The target is the chemotaxis protein CheW from Sphaerotilaceae.

Target sequence: MRQMLRLAAAGESLLVPIEAVHEILEVGALTVIPRSPALLRGVMNLRGAVVPVIDLAARFGMAPTQIERRSAIVVVGLEGDAERERLTAGMLVDSVFEVLEVRADQLEPVPTLGVRIPAGLVLGMVNLPGGYSAVLNLEQILHPEQLCELIGAAQAD

Starting nanobody, numbered sequentially along the chain: QVQLVESGGGLVQAGGSLRLSCVVSGSVSNILGMGWYRQAPGKQRELVAAIYFGGSTKYVDSVKGRFTISKDNAKKTVYLQMNSLKPEDTADYFCNLIAVSGGVLNVWGQGTQVTVSS

All structures and binding changes here are computed, reflecting how a structure prediction model judges each variant's interface rather than any measurement.

The first trial makes the replacement F53E in the binder's CDR2, and the calculation strongly disfavors it. Phe53 lies against the target's Leu78, Glu79, Gly80, Glu85, Arg86, Leu87 and Pro144, whereas the glutamate variant cannot be placed reliably. A negative charge probably suits neither the nonpolar part of this patch nor its acidic residues. The starting design remains the incumbent, the best so far.

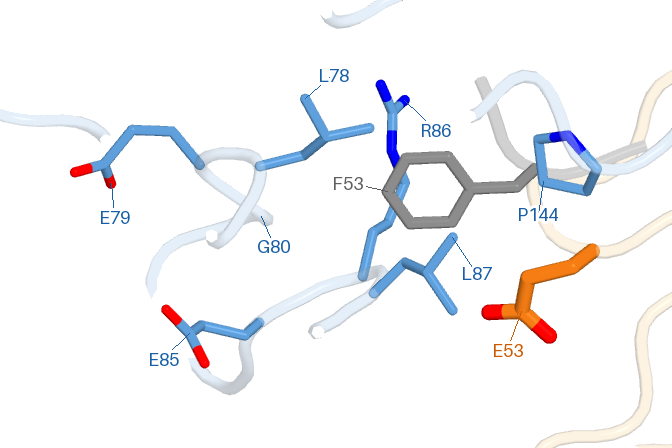
F53E is shown with the old side chain gray, the new one orange and target residues, including Leu78, Glu85, Leu87 and Pro144, blue. The close-ups each come from a single predicted structure, whose polar contacts are dashed; a bond that most other predictions lack is treated as absent in the text.

Trial 2 combines Y52R in CDR2 with V100D and G102V in CDR3, giving a far poorer predicted binder. In the incumbent, Tyr52 rests on the target's helical Glu145 and Cys148 and hydrogen-bonds to Glu149. Binder Val100 touches target Pro52, and binder Gly102 grazes target Val50. No dependable pose emerges for the variant. Losing the ring or putting a charge against proline could each be costly, but their effects cannot be separated.

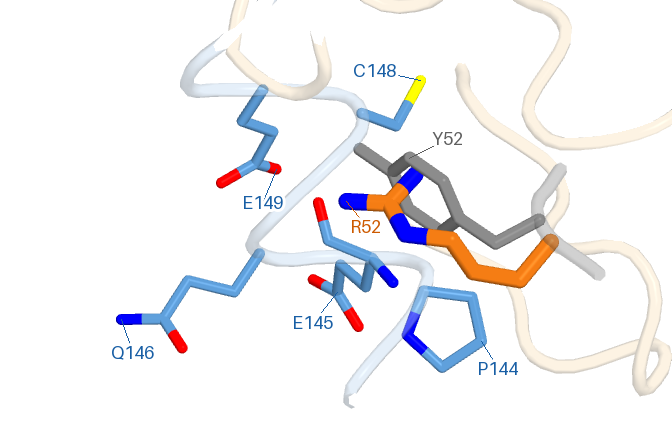
Y52R is shown with target Glu145, Cys148 and Glu149.

In trial 3, I98K in CDR3 comes out ahead in the prediction. Like the isoleucine, Lys98 packs against the target's Cys148 and Ile151, and it adds a salt bridge to Asp157. Lysine plausibly serves both purposes, with its hydrocarbon stem on the helix and its charged tip reaching the acid. Nearby, binder Val104 and Asn106 shift their packing from target Gln155 to Ile151, while binder Tyr52 gains target Pro144 and loses its hydrogen bond to Glu149. This variant becomes the incumbent.

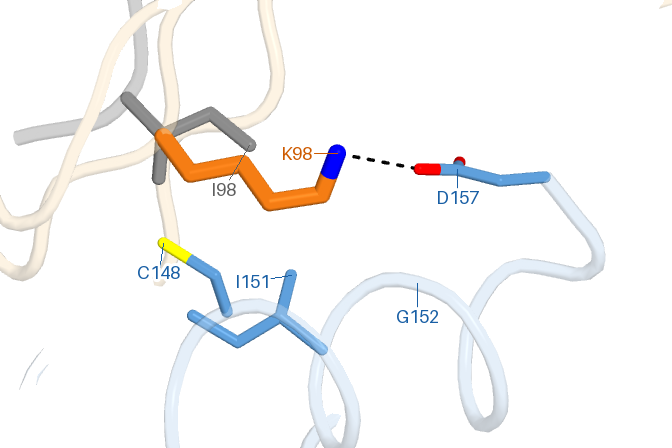
I98K is shown with target Cys148, Ile151 and Asp157.

Trial 4 pairs F53R with V104L in CDR3, and it underperforms badly in silico. Arg53 keeps the packing on target Arg86, Leu87 and Pro144, but meets Leu78, Glu79 and Glu85 through hydrogen bonds to their backbone. Leu104 retains the valine's contacts with target Ile33, Ser36 and Ile151 and adds Leu40. Elsewhere, binder Leu32 loses target Leu87, and binder Trp108 loses target Asp157. The likeliest reading is that polar bonds do not make up for the phenyl ring, although V104L is not tested alone.

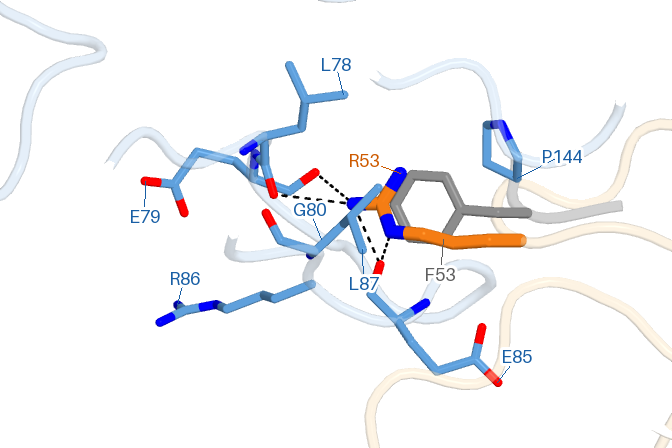
F53R is shown with target Leu78, Glu79, Glu85 and Leu87.

Together, Y52F, G54K and N106K in trial 5 are predicted to diminish binding sharply. Beforehand, Tyr52 covers target Pro144, Glu145 and Cys148, and Gly54 of CDR2 skims target Glu85. Asn106 of CDR3 touches target Ile151 and hydrogen-bonds to Gln155 and Asp157. Both new lysines might seem well matched to nearby acids, yet the model finds no convincing arrangement, and no single replacement can be blamed.

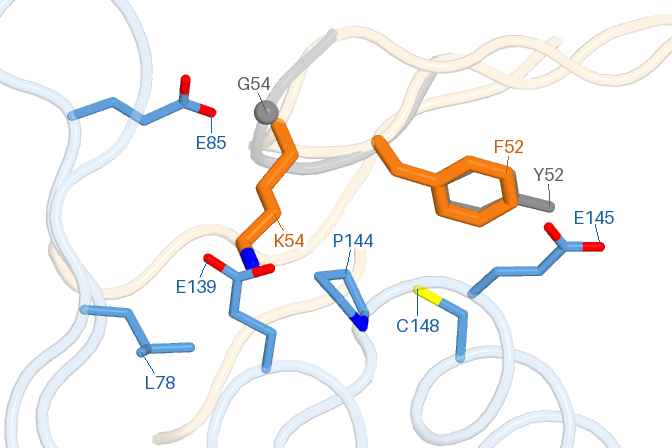
Y52F and G54K are shown with target Glu85, Pro144, Glu145 and Cys148.

Trial 6, with L32I in CDR1 and G54H, falls far behind in the prediction. Leu32 spans the target's strand residue Leu87 and its helical Pro144, Leu147 and Cys148, but Ile32 keeps only the helix contacts. His54 settles on target Gly80, and binder Lys58 gains packing on target Glu145. Meanwhile, binder Phe53 loses target Glu79 and Glu85, and the Lys98 salt bridge disappears. Isoleucine's earlier branching may shorten its reach, or histidine may displace the neighboring ring.

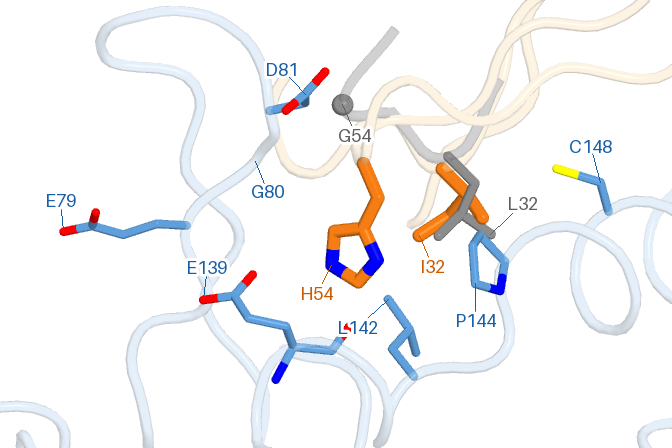
L32I and G54H are shown with target Gly80, Pro144 and Cys148.

Trial 7 introduces G54Y, A99S and V100L, and the calculation strongly favors the result. Tyr54 lies on target Gly80, Glu139 and Pro144, where glycine offered almost no contact. In CDR3, Ser99 brushes target Ile151, whereas alanine had no steady partner, and Leu100 maintains the contact with target Pro52. Binder Leu105 now packs on the target's loop residues Ile33, Ser36 and Leu40, as binder Val104 lets go of Ile33 and Ile151.

The gain could come from the added ring or from the resettled CDR3. It arrives even though Lys98 loses its salt bridge, so that bridge appears dispensable. All three replacements enter the incumbent.

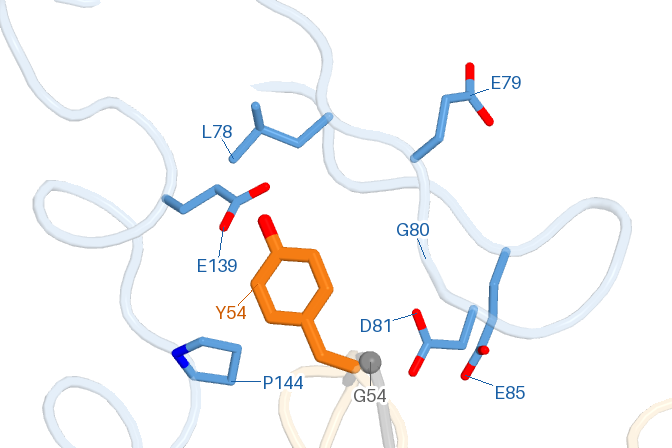
G54Y is shown with target Gly80, Glu139 and Pro144.

G33V in CDR1, the sole replacement of trial 8, makes a much poorer predicted binder. Binder Gly33 only just reaches target Cys148, and with valine there the complex has no reliable pose. The slight contact does not explain so large a loss. The position may lack room for a side chain, or the loop may need glycine's backbone freedom.

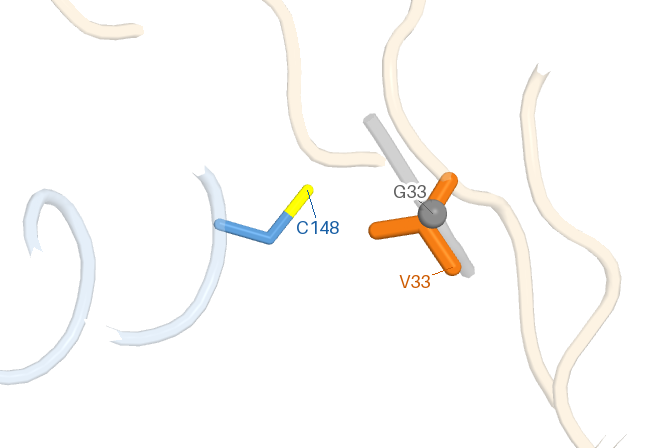
G33V is shown with target Cys148.

Trial 9 tests L32E, which is heavily disfavored by the calculation. Leu32 sits among target Leu87, Pro144, Leu147 and Cys148, and the glutamate variant yields no trustworthy complex. These nonpolar neighbors would offer a carboxylate little in return for the water it must shed.

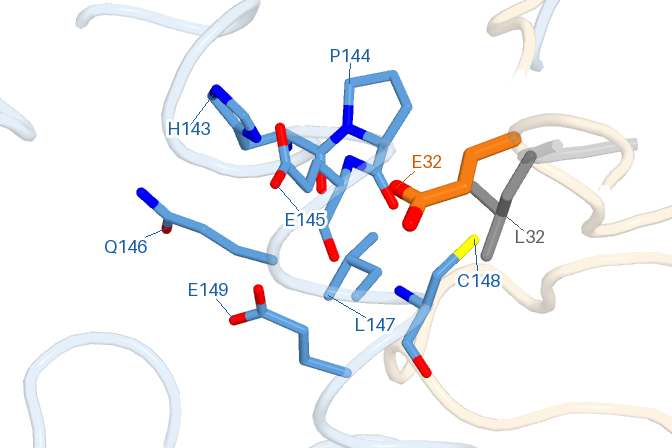
L32E is shown with target Pro144, Leu147 and Cys148.

With I31F, L32M and K98W, trial 10 underperforms the incumbent by a wide margin in silico. Ile31 of CDR1 originally grazes target Leu87, Leu32 fills the nonpolar patch, and Lys98 lies along target Cys148 and Ile151. The variant's placement is uncertain. All the new side chains are hydrophobic, which suggests that shape matters as well as nonpolar character, though the responsible position is unknown.

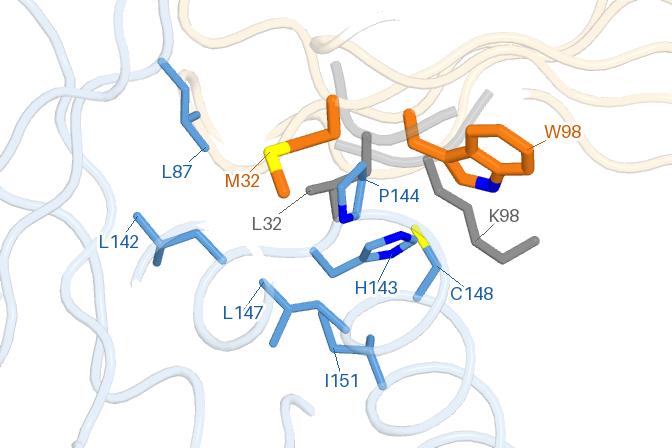
L32M and K98W are shown with target Leu87, Leu147, Cys148 and Ile151.

In trial 11, Y52K is predicted to diminish binding greatly. Tyr52 covers target Pro144, Glu145 and Cys148, while the lysine variant finds no credible pose. A positive charge near Glu145 looks attractive, but a thin, flexible chain probably cannot replace the broad face that tyrosine presents to the helix.

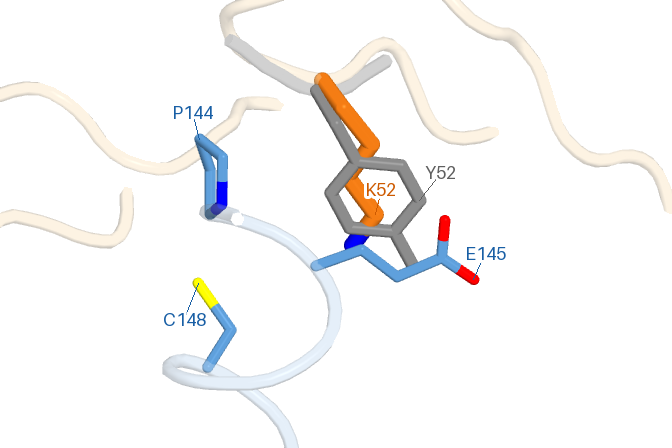
Y52K is shown with target Pro144, Glu145 and Cys148.

Trial 12 makes Y54G and S56R in CDR2 and outperforms the incumbent in silico. The tyrosine's packing on target Gly80, Glu139 and Pro144 gives way to glycine's light touch on Gly80, Asp81 and Glu85. Arg56 just reaches target His143 and Glu145, where serine had no steady contact, and binder Leu32 loses target Pro144.

These contacts do not readily explain the gain, though arginine may benefit from the acidic surroundings. The design does well without Tyr54, hinting that the CDR3 replacements mattered in trial 7. This variant is the new incumbent.

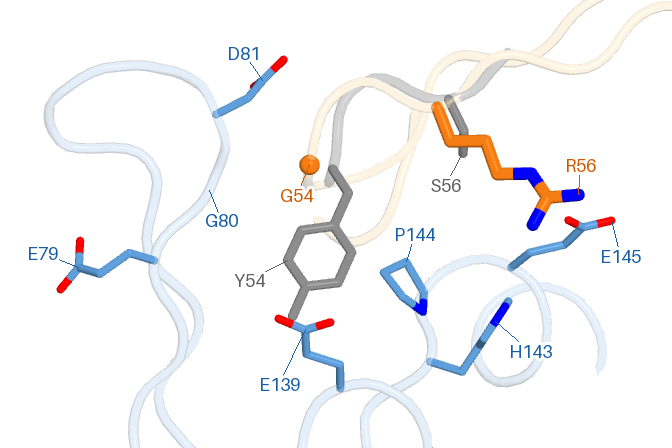
Y54G and S56R are shown with target Gly80, His143, Pro144 and Glu145.

G33L and S99Y, in trial 13, come out far behind in the prediction. Leu33 makes no more than glycine's marginal contact with target Cys148, and Tyr99 packs on target Ala156 instead of brushing Ile151. Binder Tyr52 loses target Cys148, and binder Lys98 leaves Cys148 and Ile151 for Ala153. New contacts of binder Leu32 with target Pro144, and binder Asn73 with target Ala82, apparently do not compensate. Added bulk at either position may push the binder off the middle of the helix.

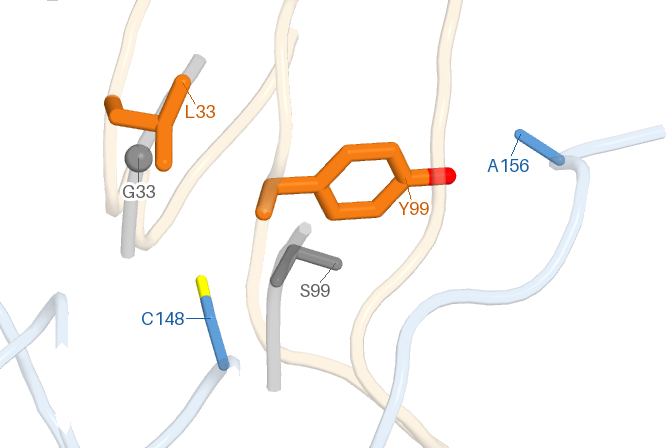
G33L and S99Y are shown with target Cys148 and Ala156.

Trial 14 tries G54S, and the calculation disfavors it. Glycine's faint contacts with target Gly80, Asp81 and Glu85 become equally faint ones with Asp81 and Pro144. The contacts leave the loss unexplained, and simple crowding is doubtful because an earlier incumbent carried tyrosine here. Gly54 stays.

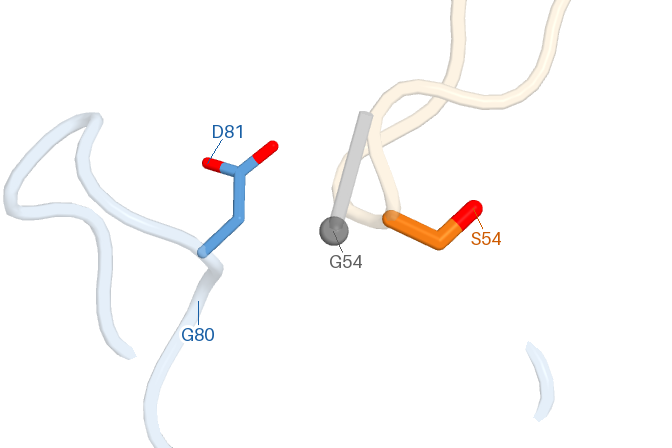
G54S is shown with target Gly80 and Asp81.

Trial 15 changes CDR2 with Y52N, F53W and K58Y, producing a far poorer predicted binder. The replacements remove the Tyr52 ring from the target helix, enlarge the ring beside target Leu78 and Leu87, and abolish the salt bridge from Lys58 to target Glu145. The model cannot settle on a pose, and any of these changes could be the cause.

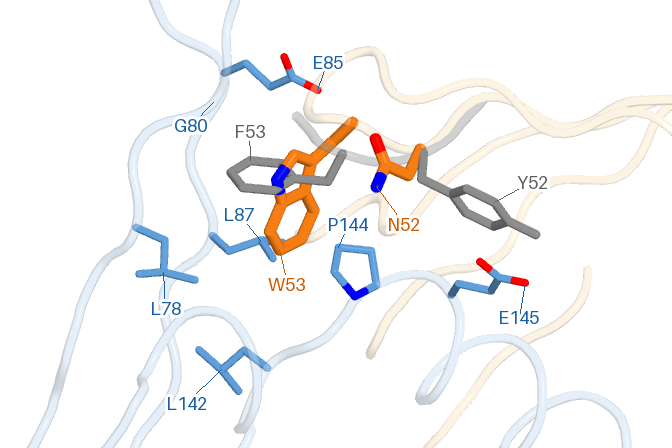
Y52N and F53W are shown with target Leu78, Leu87, Pro144 and Glu145.

The calculation strongly disfavors trial 16, which combines N30W in CDR1 with L32N and F53N. In the incumbent, Asn30, Leu32 and Phe53 all pack on target Leu87, and Asn30 also hydrogen-bonds to the backbone of target Thr88. The variant has no reliable placement. Swapping the leucine and phenylalanine for small polar amides plausibly dismantles the hydrophobic center of the interface.

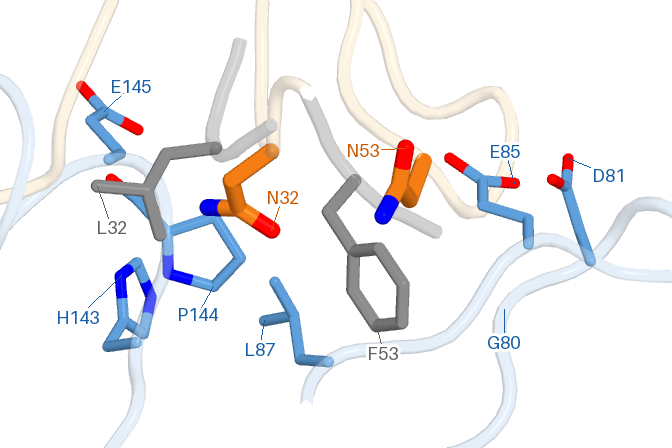
L32N and F53N are shown with target Glu85, Leu87 and Pro144.

In trial 17, Y52A with R56N underperforms severely in silico, and no dependable complex is found. Alanine is too short to match tyrosine's coverage of target Pro144, Glu145 and Cys148, while asparagine removes the charge near His143 and Glu145. Given the Y52K result, the missing ring is the likelier cause.

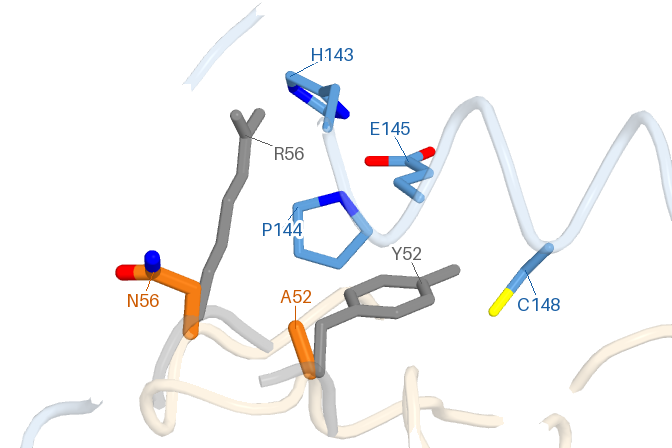
Y52A and R56N are shown with target His143, Pro144, Glu145 and Cys148.

Trial 18 pairs F53M with L105P in CDR3 and is predicted to diminish binding steeply. Phe53 had filled the patch around target Leu78, Leu87 and Pro144, and Leu105 had rested on target Ile33 and Ser36. The variant's pose is unresolved. Methionine lacks a flat ring and proline constrains the backbone, so either could be responsible.

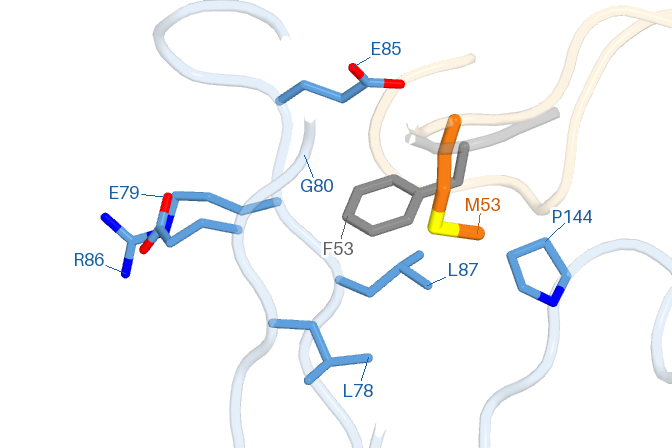
F53M is shown with target Leu78, Leu87 and Pro144.

The best design overall is the incumbent from trial 12. It carries S56R, I98K, A99S and V100L and is a far better predicted binder than the start, with a confidently modelled interface.

Final sequence: QVQLVESGGGLVQAGGSLRLSCVVSGSVSNILGMGWYRQAPGKQRELVAAIYFGGRTKYVDSVKGRFTISKDNAKKTVYLQMNSLKPEDTADYFCNLKSLSGGVLNVWGQGTQVTVSS

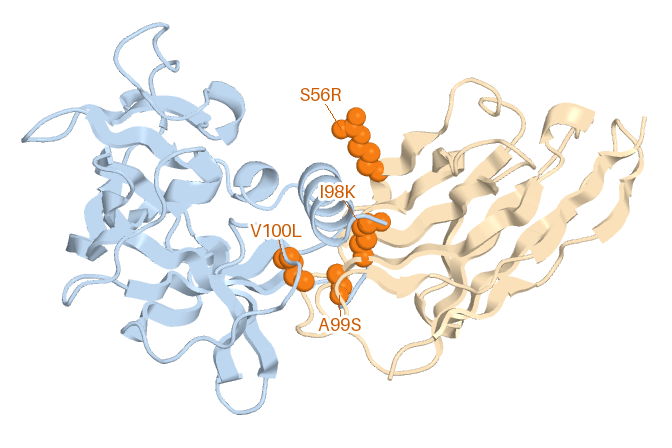
The final complex is shown with the target pale blue, the binder pale orange and side chains that differ from the start as orange spheres.

For this target, the predictions favor a hydrophobic center built on binder Leu32, Tyr52 and Phe53, covering target Leu78 and Leu87 and the helix from Pro144 to Cys148. They favor leucine at 32 and aromatic rings at 52 and 53, with Asn30 alongside to bond to the backbone of target Thr88. In CDR3, they favor a long, positively tipped side chain at 98 against target Cys148 and Ile151, and leucines at 100 and 105 against target Pro52 and Ile33, respectively. Around the edge, the best design keeps Lys58 and framework Lys71 paired with target Glu145 and Glu85, and adds Arg56, whose separate contribution is unknown.

The predictions argue against charges at binder positions 32, 52 and 53, and against replacing Gly33. At 54 they prefer glycine to serine, although tyrosine can be accommodated. Even conservative replacements in the center appear only in poorer combinations, so the modelled gains lie around a center left intact.